Substitutions in a minibinder against a Jiella Sel1 repeat protein

The target was a Sel1 repeat family protein from Jiella, possibly a single domain of it.

Target sequence: MDIQGFLASVENGGAYVEADLLVDLGMRAALGRDGGVDLVSAHMYFNLADRKGAAGAAVYRQDVAQQMTRAEIVQALKAARHWLSLH

Starting minibinder: MSPLGHLKAARDLALEKTAEKAKESNTPDPEAPAKAIVNMLSYAKDFVKLEREIKKEEGEKFDKKEVEDILFEVFKKSSLSDEMIEIFLKSIL

Predicted complex (target, then binder):
Amino acid sequence: MDIQGFLASVENGGAYVEADLLVDLGMRAALGRDGGVDLVSAHMYFNLADRKGAAGAAVYRQDVAQQMTRAEIVQALKAARHWLSLH
Amino acid sequence: MSPLGHLKAARDLALEKTAEKAKESNTPDPEAPAKAIVNMLSYAKDFVKLEREIKKEEGEKFDKKEVEDILFEVFKKSSLSDEMIEIFLKSIL
């Protein structure tokens, strides 16, 4: 693959890798890696990943939501909205 | 975690994934290196985008040279020559 082929593939694949990052961040937050379980962040990351088209992200979001209070879900939705306002 | 904290977490993971894909490009499977390089470049592009957003949120200027130096050192872990690395960095920055 030549240089232009690589660059064209990068242009076509960018949304996929961003969604992959968000799913990974969500899983790390939900499993408590590097700082304990953070379901608010997990819900936010899975919500954003779902919006970016990551298969299964909506299910992950629903799974963590079952373990969250209403206030925590509101907090996660605000965090997702804020993230979207930065982009 | 704060909104800025989330951006920094995402930026750090994007760089980690860039390094992971750079190392994967050295596989003996002749079809896998091209895929790994495409993924490396894609994660690097995300890293740059997130760093720009972080600097904007902090009210600081984006340091293109610092980012270029960071990515050059990560791309050196790949199968790419220094010349190819410079070409790709010019394209994504």

All structures and outcomes described here were computed, and none was measured in an experiment.

The first round put phenylalanine in place of Leu41, in the binder's second helix, and was predicted to weaken binding greatly. The leucine had rested against target Val10, whereas the variant could not be placed reliably on the target. The rigid ring may have been too large for this spot. The starting design remained the running best.

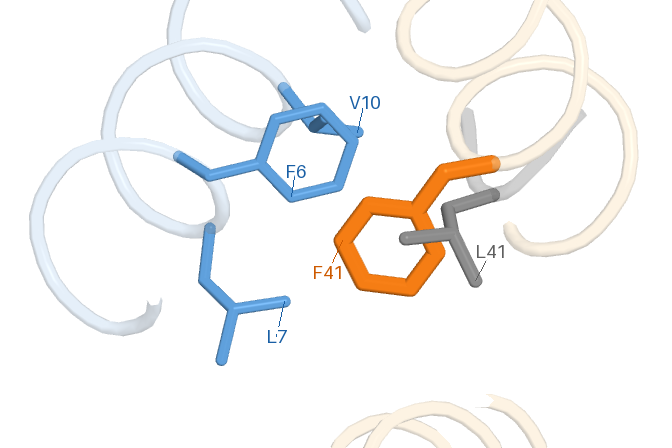
Phenylalanine (orange) in place of binder Leu41 (gray), with target Phe6, Leu7 and Val10 in blue. Dashes in these pictures mark polar contacts in a single prediction; a bond that most other predictions lack is treated as absent in the text.

Lysine in place of His6, in the binder's first helix, was strongly disfavored by the calculation. The histidine had sat among target Ser41, Met44, Tyr45 and Trp83 and formed a hydrogen bond with Tyr45. No dependable complex emerged with lysine, whose flexible, charged chain probably suited this largely aromatic and nonpolar pocket poorly.

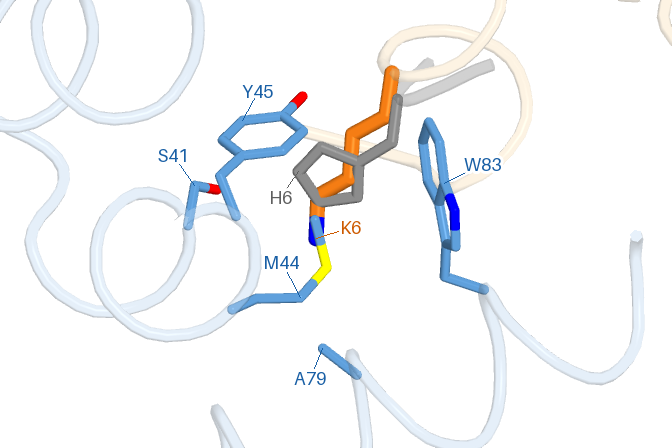
Lysine in place of binder His6, with target Ser41, Met44, Tyr45 and Trp83.

Tryptophan in place of Phe88, in the binder's fourth helix, gave a much poorer predicted binder. Phenylalanine had covered a hydrophobic patch formed by target Ile3, Phe6 and Leu7. The variant's binding mode was uncertain, which suggested that the patch could not accommodate the larger ring system.

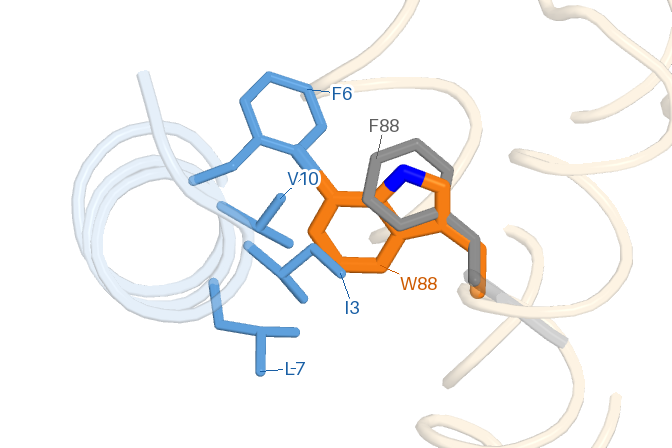
Tryptophan in place of binder Phe88, with target Ile3, Phe6, Leu7 and Val10.

Serine in place of Asp46, in the binder's second helix, was predicted to strengthen binding. The aspartate had touched target Leu21 and hydrogen-bonded to the backbone of target Glu18, but it had also held a negative charge near that glutamate's own. Serine only grazed target Val17, Glu18 and Leu21, so relief from repulsion apparently outweighed the lost hydrogen bond. This design became the running best.

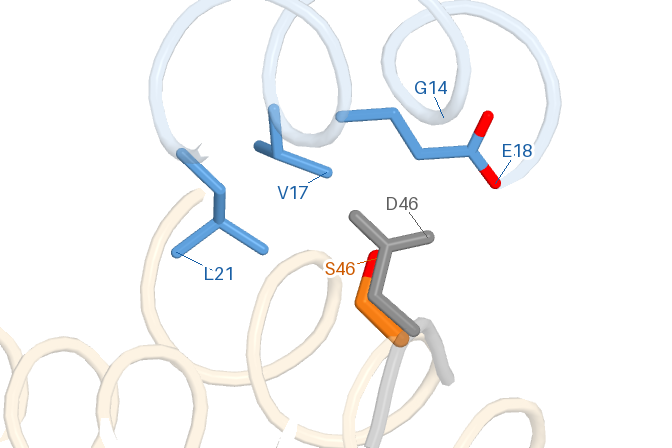
Serine in place of binder Asp46, with target Val17, Glu18 and Leu21.

The next round added tryptophan in place of Leu7, in the binder's first helix, and the calculation disfavored it. Leucine had leaned on target Trp83. Tryptophan kept that contact, reached target Leu86 and His87, and made a hydrogen bond to His87. The added contacts did not explain the decline, and leucine was retained.

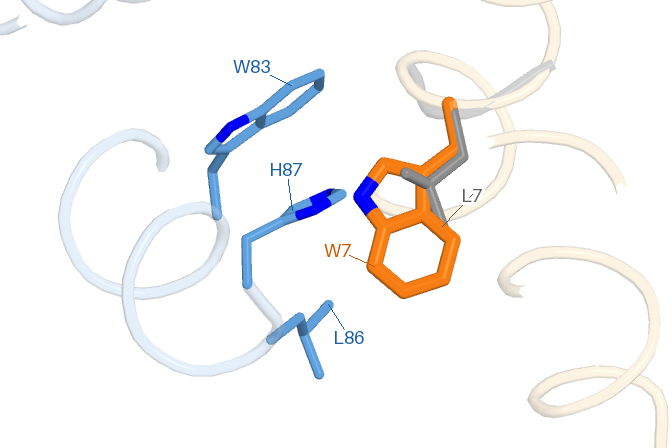
Tryptophan in place of binder Leu7, with target Trp83, Leu86 and His87.

Isoleucine in place of Val38, in the binder's second helix, left predicted binding about the same. Both side chains lay against target Phe6 and Ser9, and isoleucine also reached target Met1. A contact with that possibly mobile chain end seemed to be worth little, and valine stayed.

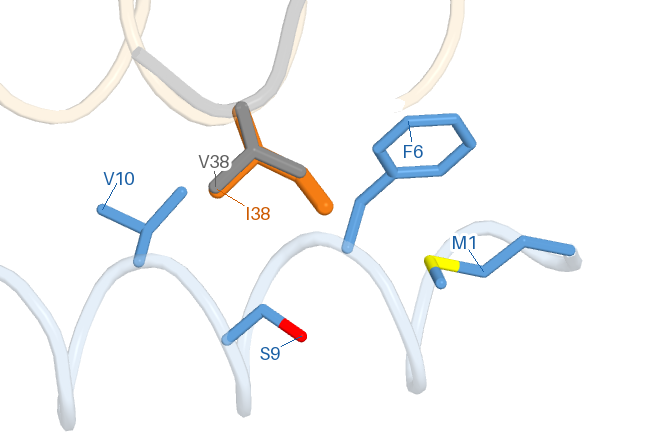
Isoleucine in place of binder Val38, with target Met1, Phe6 and Ser9.

With isoleucine in place of Leu41, in its second helix, the design was a poorer predicted binder than the running best. The contact with target Val10 survived, but binder Ala34 lost target Phe6 and binder Ile87 lost target Ile3. Branching closer to the backbone may have shifted the surrounding packing, even with side-chain volume unchanged. The substitution was dropped.

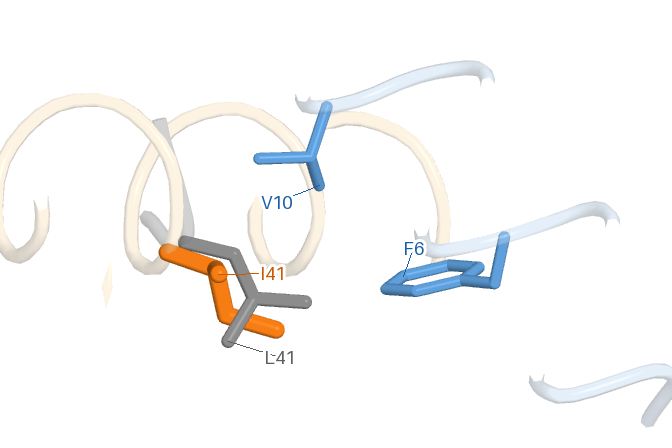
Isoleucine in place of binder Leu41, with target Phe6 and Val10.

Glutamine in place of Pro33, in the binder's second helix, was neither favored nor disfavored by the calculation. Proline had made no consistent contact with the target, and glutamine merely brushed target Met1. The position appeared to lie outside the working interface, and proline was kept.

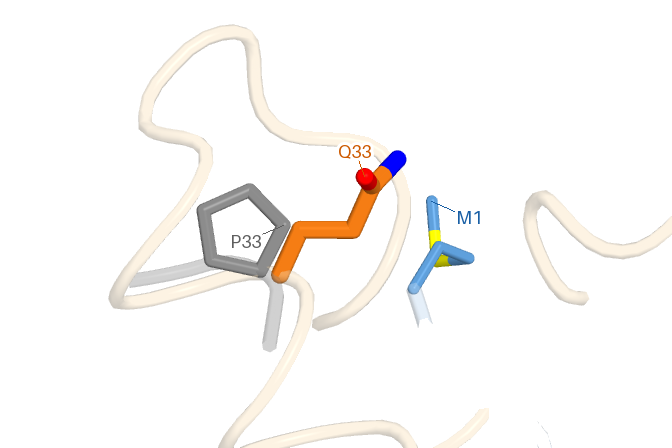
Glutamine in place of binder Pro33, with target Met1.

Lysine in place of Glu16, in the binder's first helix, made no appreciable difference to predicted binding. A salt bridge with target Arg28 gave way to positive charges side by side, which would ordinarily carry a cost. Perhaps solvent exposure and flexible side chains softened both the attraction and the repulsion. Glutamate remained in the running best.

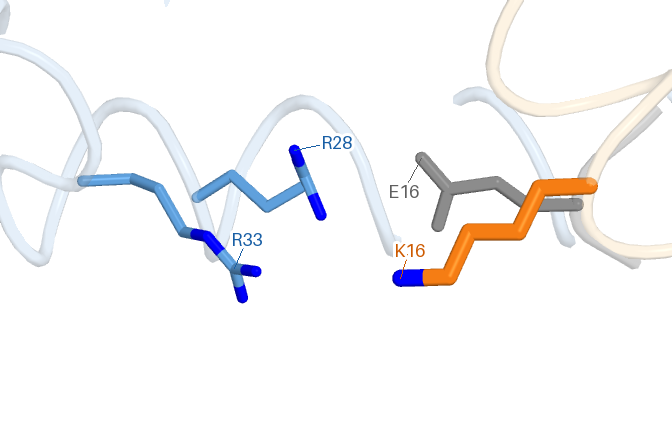
Lysine in place of binder Glu16, with target Arg28 and Arg33.

Isoleucine in place of His6, in the binder's first helix, was predicted to weaken binding severely. Histidine had fitted against target Met44, Tyr45 and Trp83, with its hydrogen bond to Tyr45, while the variant had no trustworthy placement. Since neither a charged nor a hydrophobic replacement served, the pocket probably depended on histidine's flat ring, its hydrogen bond, or both.

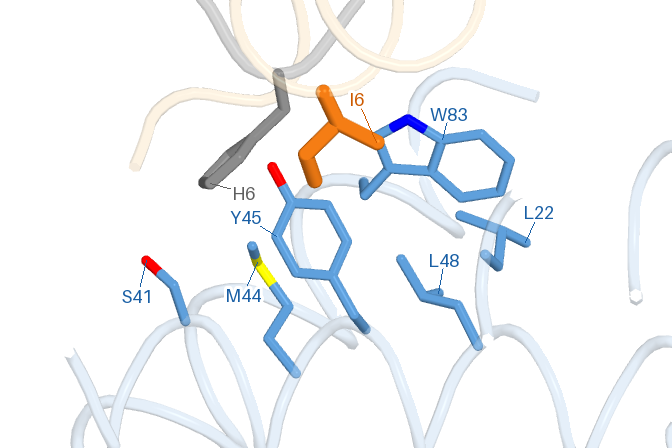
Isoleucine in place of binder His6, with target Ser41, Met44, Tyr45 and Trp83.

Methionine in place of Pro3, near the start of the binder's first helix, produced a much better predicted binder. Proline had met only target His82, whereas methionine extended across Ala79, His82, Trp83 and Leu86 on the target's C-terminal helix. Binder Leu7 also gained contact with target Leu86, and binder Lys45 with target Val10. The long, pliable side chain likely filled a mostly nonpolar surface that proline had left uncovered. Met3 joined Ser46 in the running best.

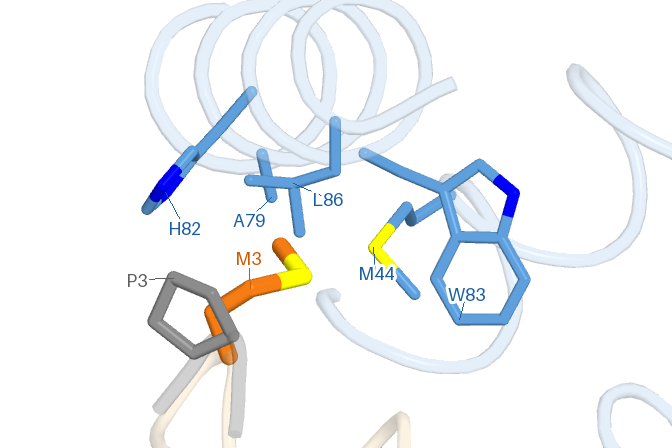
Methionine in place of binder Pro3, with target Ala79, His82, Trp83 and Leu86.

Serine in place of the binder's new Met3 was heavily disfavored by the calculation. It lost target Ala79 and Trp83 and scarcely reached His82 and Leu86. Binder Leu7 also parted from target Leu86, and binder Val38 and Lys45 from target Val10. This argued that methionine's benefit came from its own packing, and that simply removing proline was not enough.

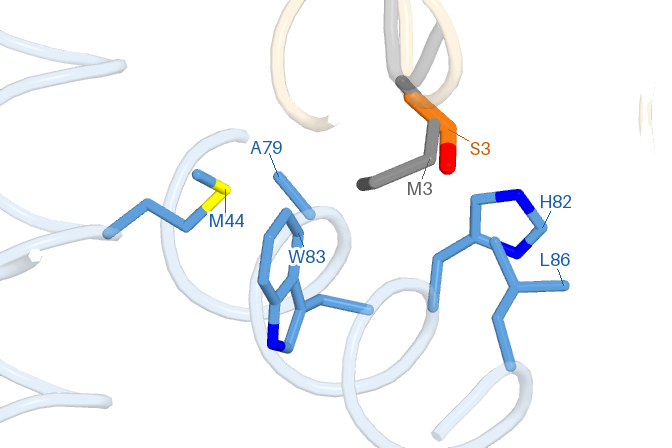
Serine in place of binder Met3, with target Ala79, His82, Trp83 and Leu86.

Phenylalanine in place of Ser91, in the binder's fourth helix, left predicted binding essentially level. The ring touched target Leu7, as serine had, while binder Phe88 lost its contact with that same leucine. One aromatic residue may simply have displaced the other, and serine was kept.

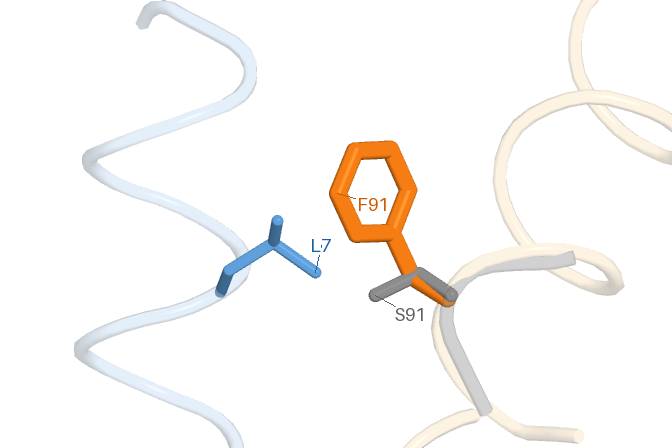
Phenylalanine in place of binder Ser91, with target Leu7.

Another round put phenylalanine in place of Met3, in the binder's first helix, and was predicted to weaken binding. The ring held on to target His82, Trp83 and Leu86 but missed Ala79, and binder Leu7 lost target Leu86. The penalty was smaller than with serine, suggesting that hydrophobic bulk helped but that a flexible chain followed the surface better. Methionine stayed.

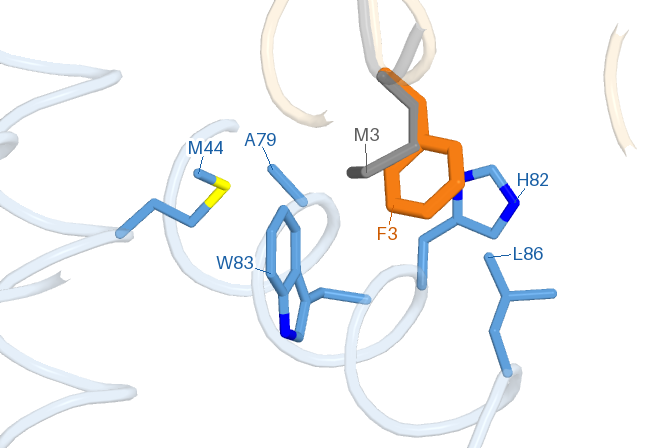
Phenylalanine in place of binder Met3, with target Ala79, His82, Trp83 and Leu86.

Lysine in place of Ala9, in the binder's first helix, yielded a predicted binder on a par with the running best. Alanine had lightly touched target Leu25 and Tyr45, and lysine formed a salt bridge with target Asp34. Elsewhere, binder Leu50 gained target Trp83 while binder Lys45 lost target Val10. The new charge pair may have barely repaid the cost of shedding water, and it was not carried forward.

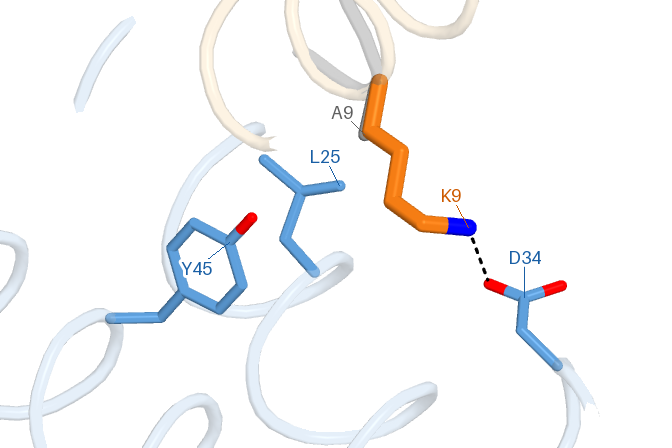
Lysine in place of binder Ala9, with target Leu25, Asp34 and Tyr45.

Tryptophan in place of Tyr43, in the binder's second helix, made for a poorer predicted binder. Tyrosine had lain over target Val17 and Leu21 and hydrogen-bonded to target Asp20. Tryptophan touched the same residues without that bond. Binder Lys17 also lost its salbridge partner, target Asp20, while binder Ala14 lost target Leu21 and binder Phe88 lost target Ile3. The wider ring may have pushed the surfaces apart, and tyrosine was retained.

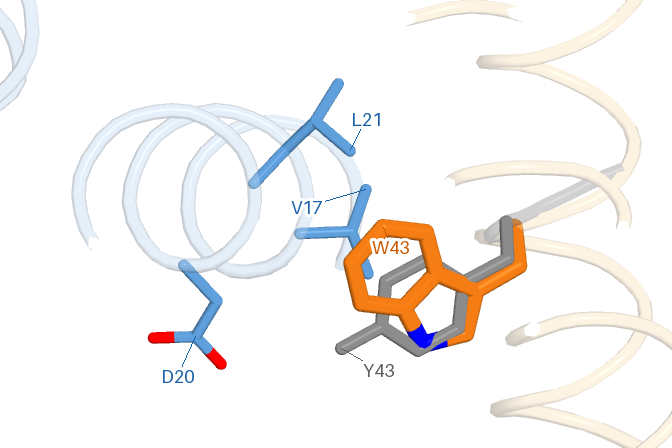
Tryptophan in place of binder Tyr43, with target Val17, Asp20 and Leu21.

Isoleucine in place of Glu53, in the binder's second helix, was favored by the calculation. Glutamate had only skimmed target His87, whereas isoleucine settled against both Leu86 and His87. Binder Leu50 gained target Trp83, although binder Leu7 gave up target Leu86. A nonpolar side chain was plausibly a better neighbor than a carboxylate for this hydrophobic end of the target, and the substitution entered the running best.

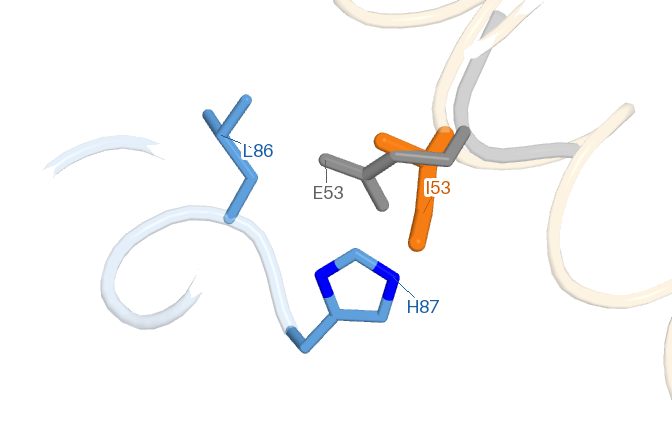
Isoleucine in place of binder Glu53, with target Leu86 and His87.

The best design overall carried methionine in place of Pro3, serine in place of Asp46 and isoleucine in place of Glu53. It was a much better predicted binder than the starting design, and its interface was modelled with confidence.

Final sequence: MSMLGHLKAARDLALEKTAEKAKESNTPDPEAPAKAIVNMLSYAKSFVKLERIIKKEEGEKFDKKEVEDILFEVFKKSSLSDEMIEIFLKSIL

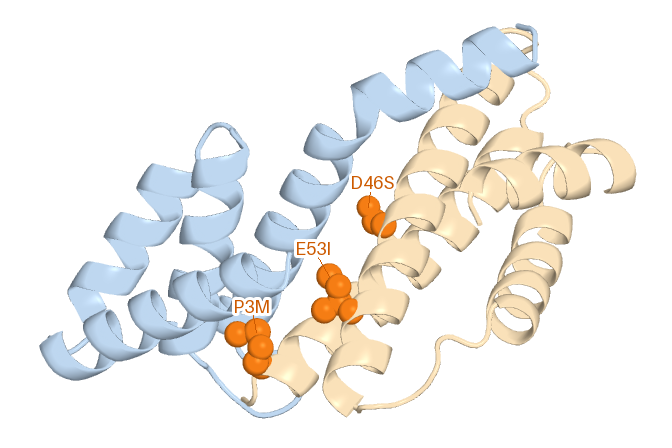
The final complex, with the target in pale blue, the binder in pale orange and its substituted side chains as orange spheres.

The predictions favored well-fitted nonpolar cover of the target's C-terminal end, from Ala79 to His87, with a flexible methionine at binder position 3 and isoleucine at position 53. They also favored a small, neutral residue at binder position 46 over an acid beside target Glu18. The other positions that appeared to carry the interface were binder His6 in the pocket around target Tyr45, binder Tyr43 with its hydrogen bond to target Asp20, and binder Leu41 and Phe88 on the target's hydrophobic N-terminal helix.

The substitutions to avoid, by these calculations, were bulkier aromatics at binder positions 3, 7, 41, 43 and 88, isoleucine at 41, serine at 3, and lysine or isoleucine at 6. Charge changes at binder positions 9 and 16 and larger side chains at 33, 38 and 91 did little. Throughout, predicted binding seemed to depend more on how a side chain fitted than on how much of the target it touched.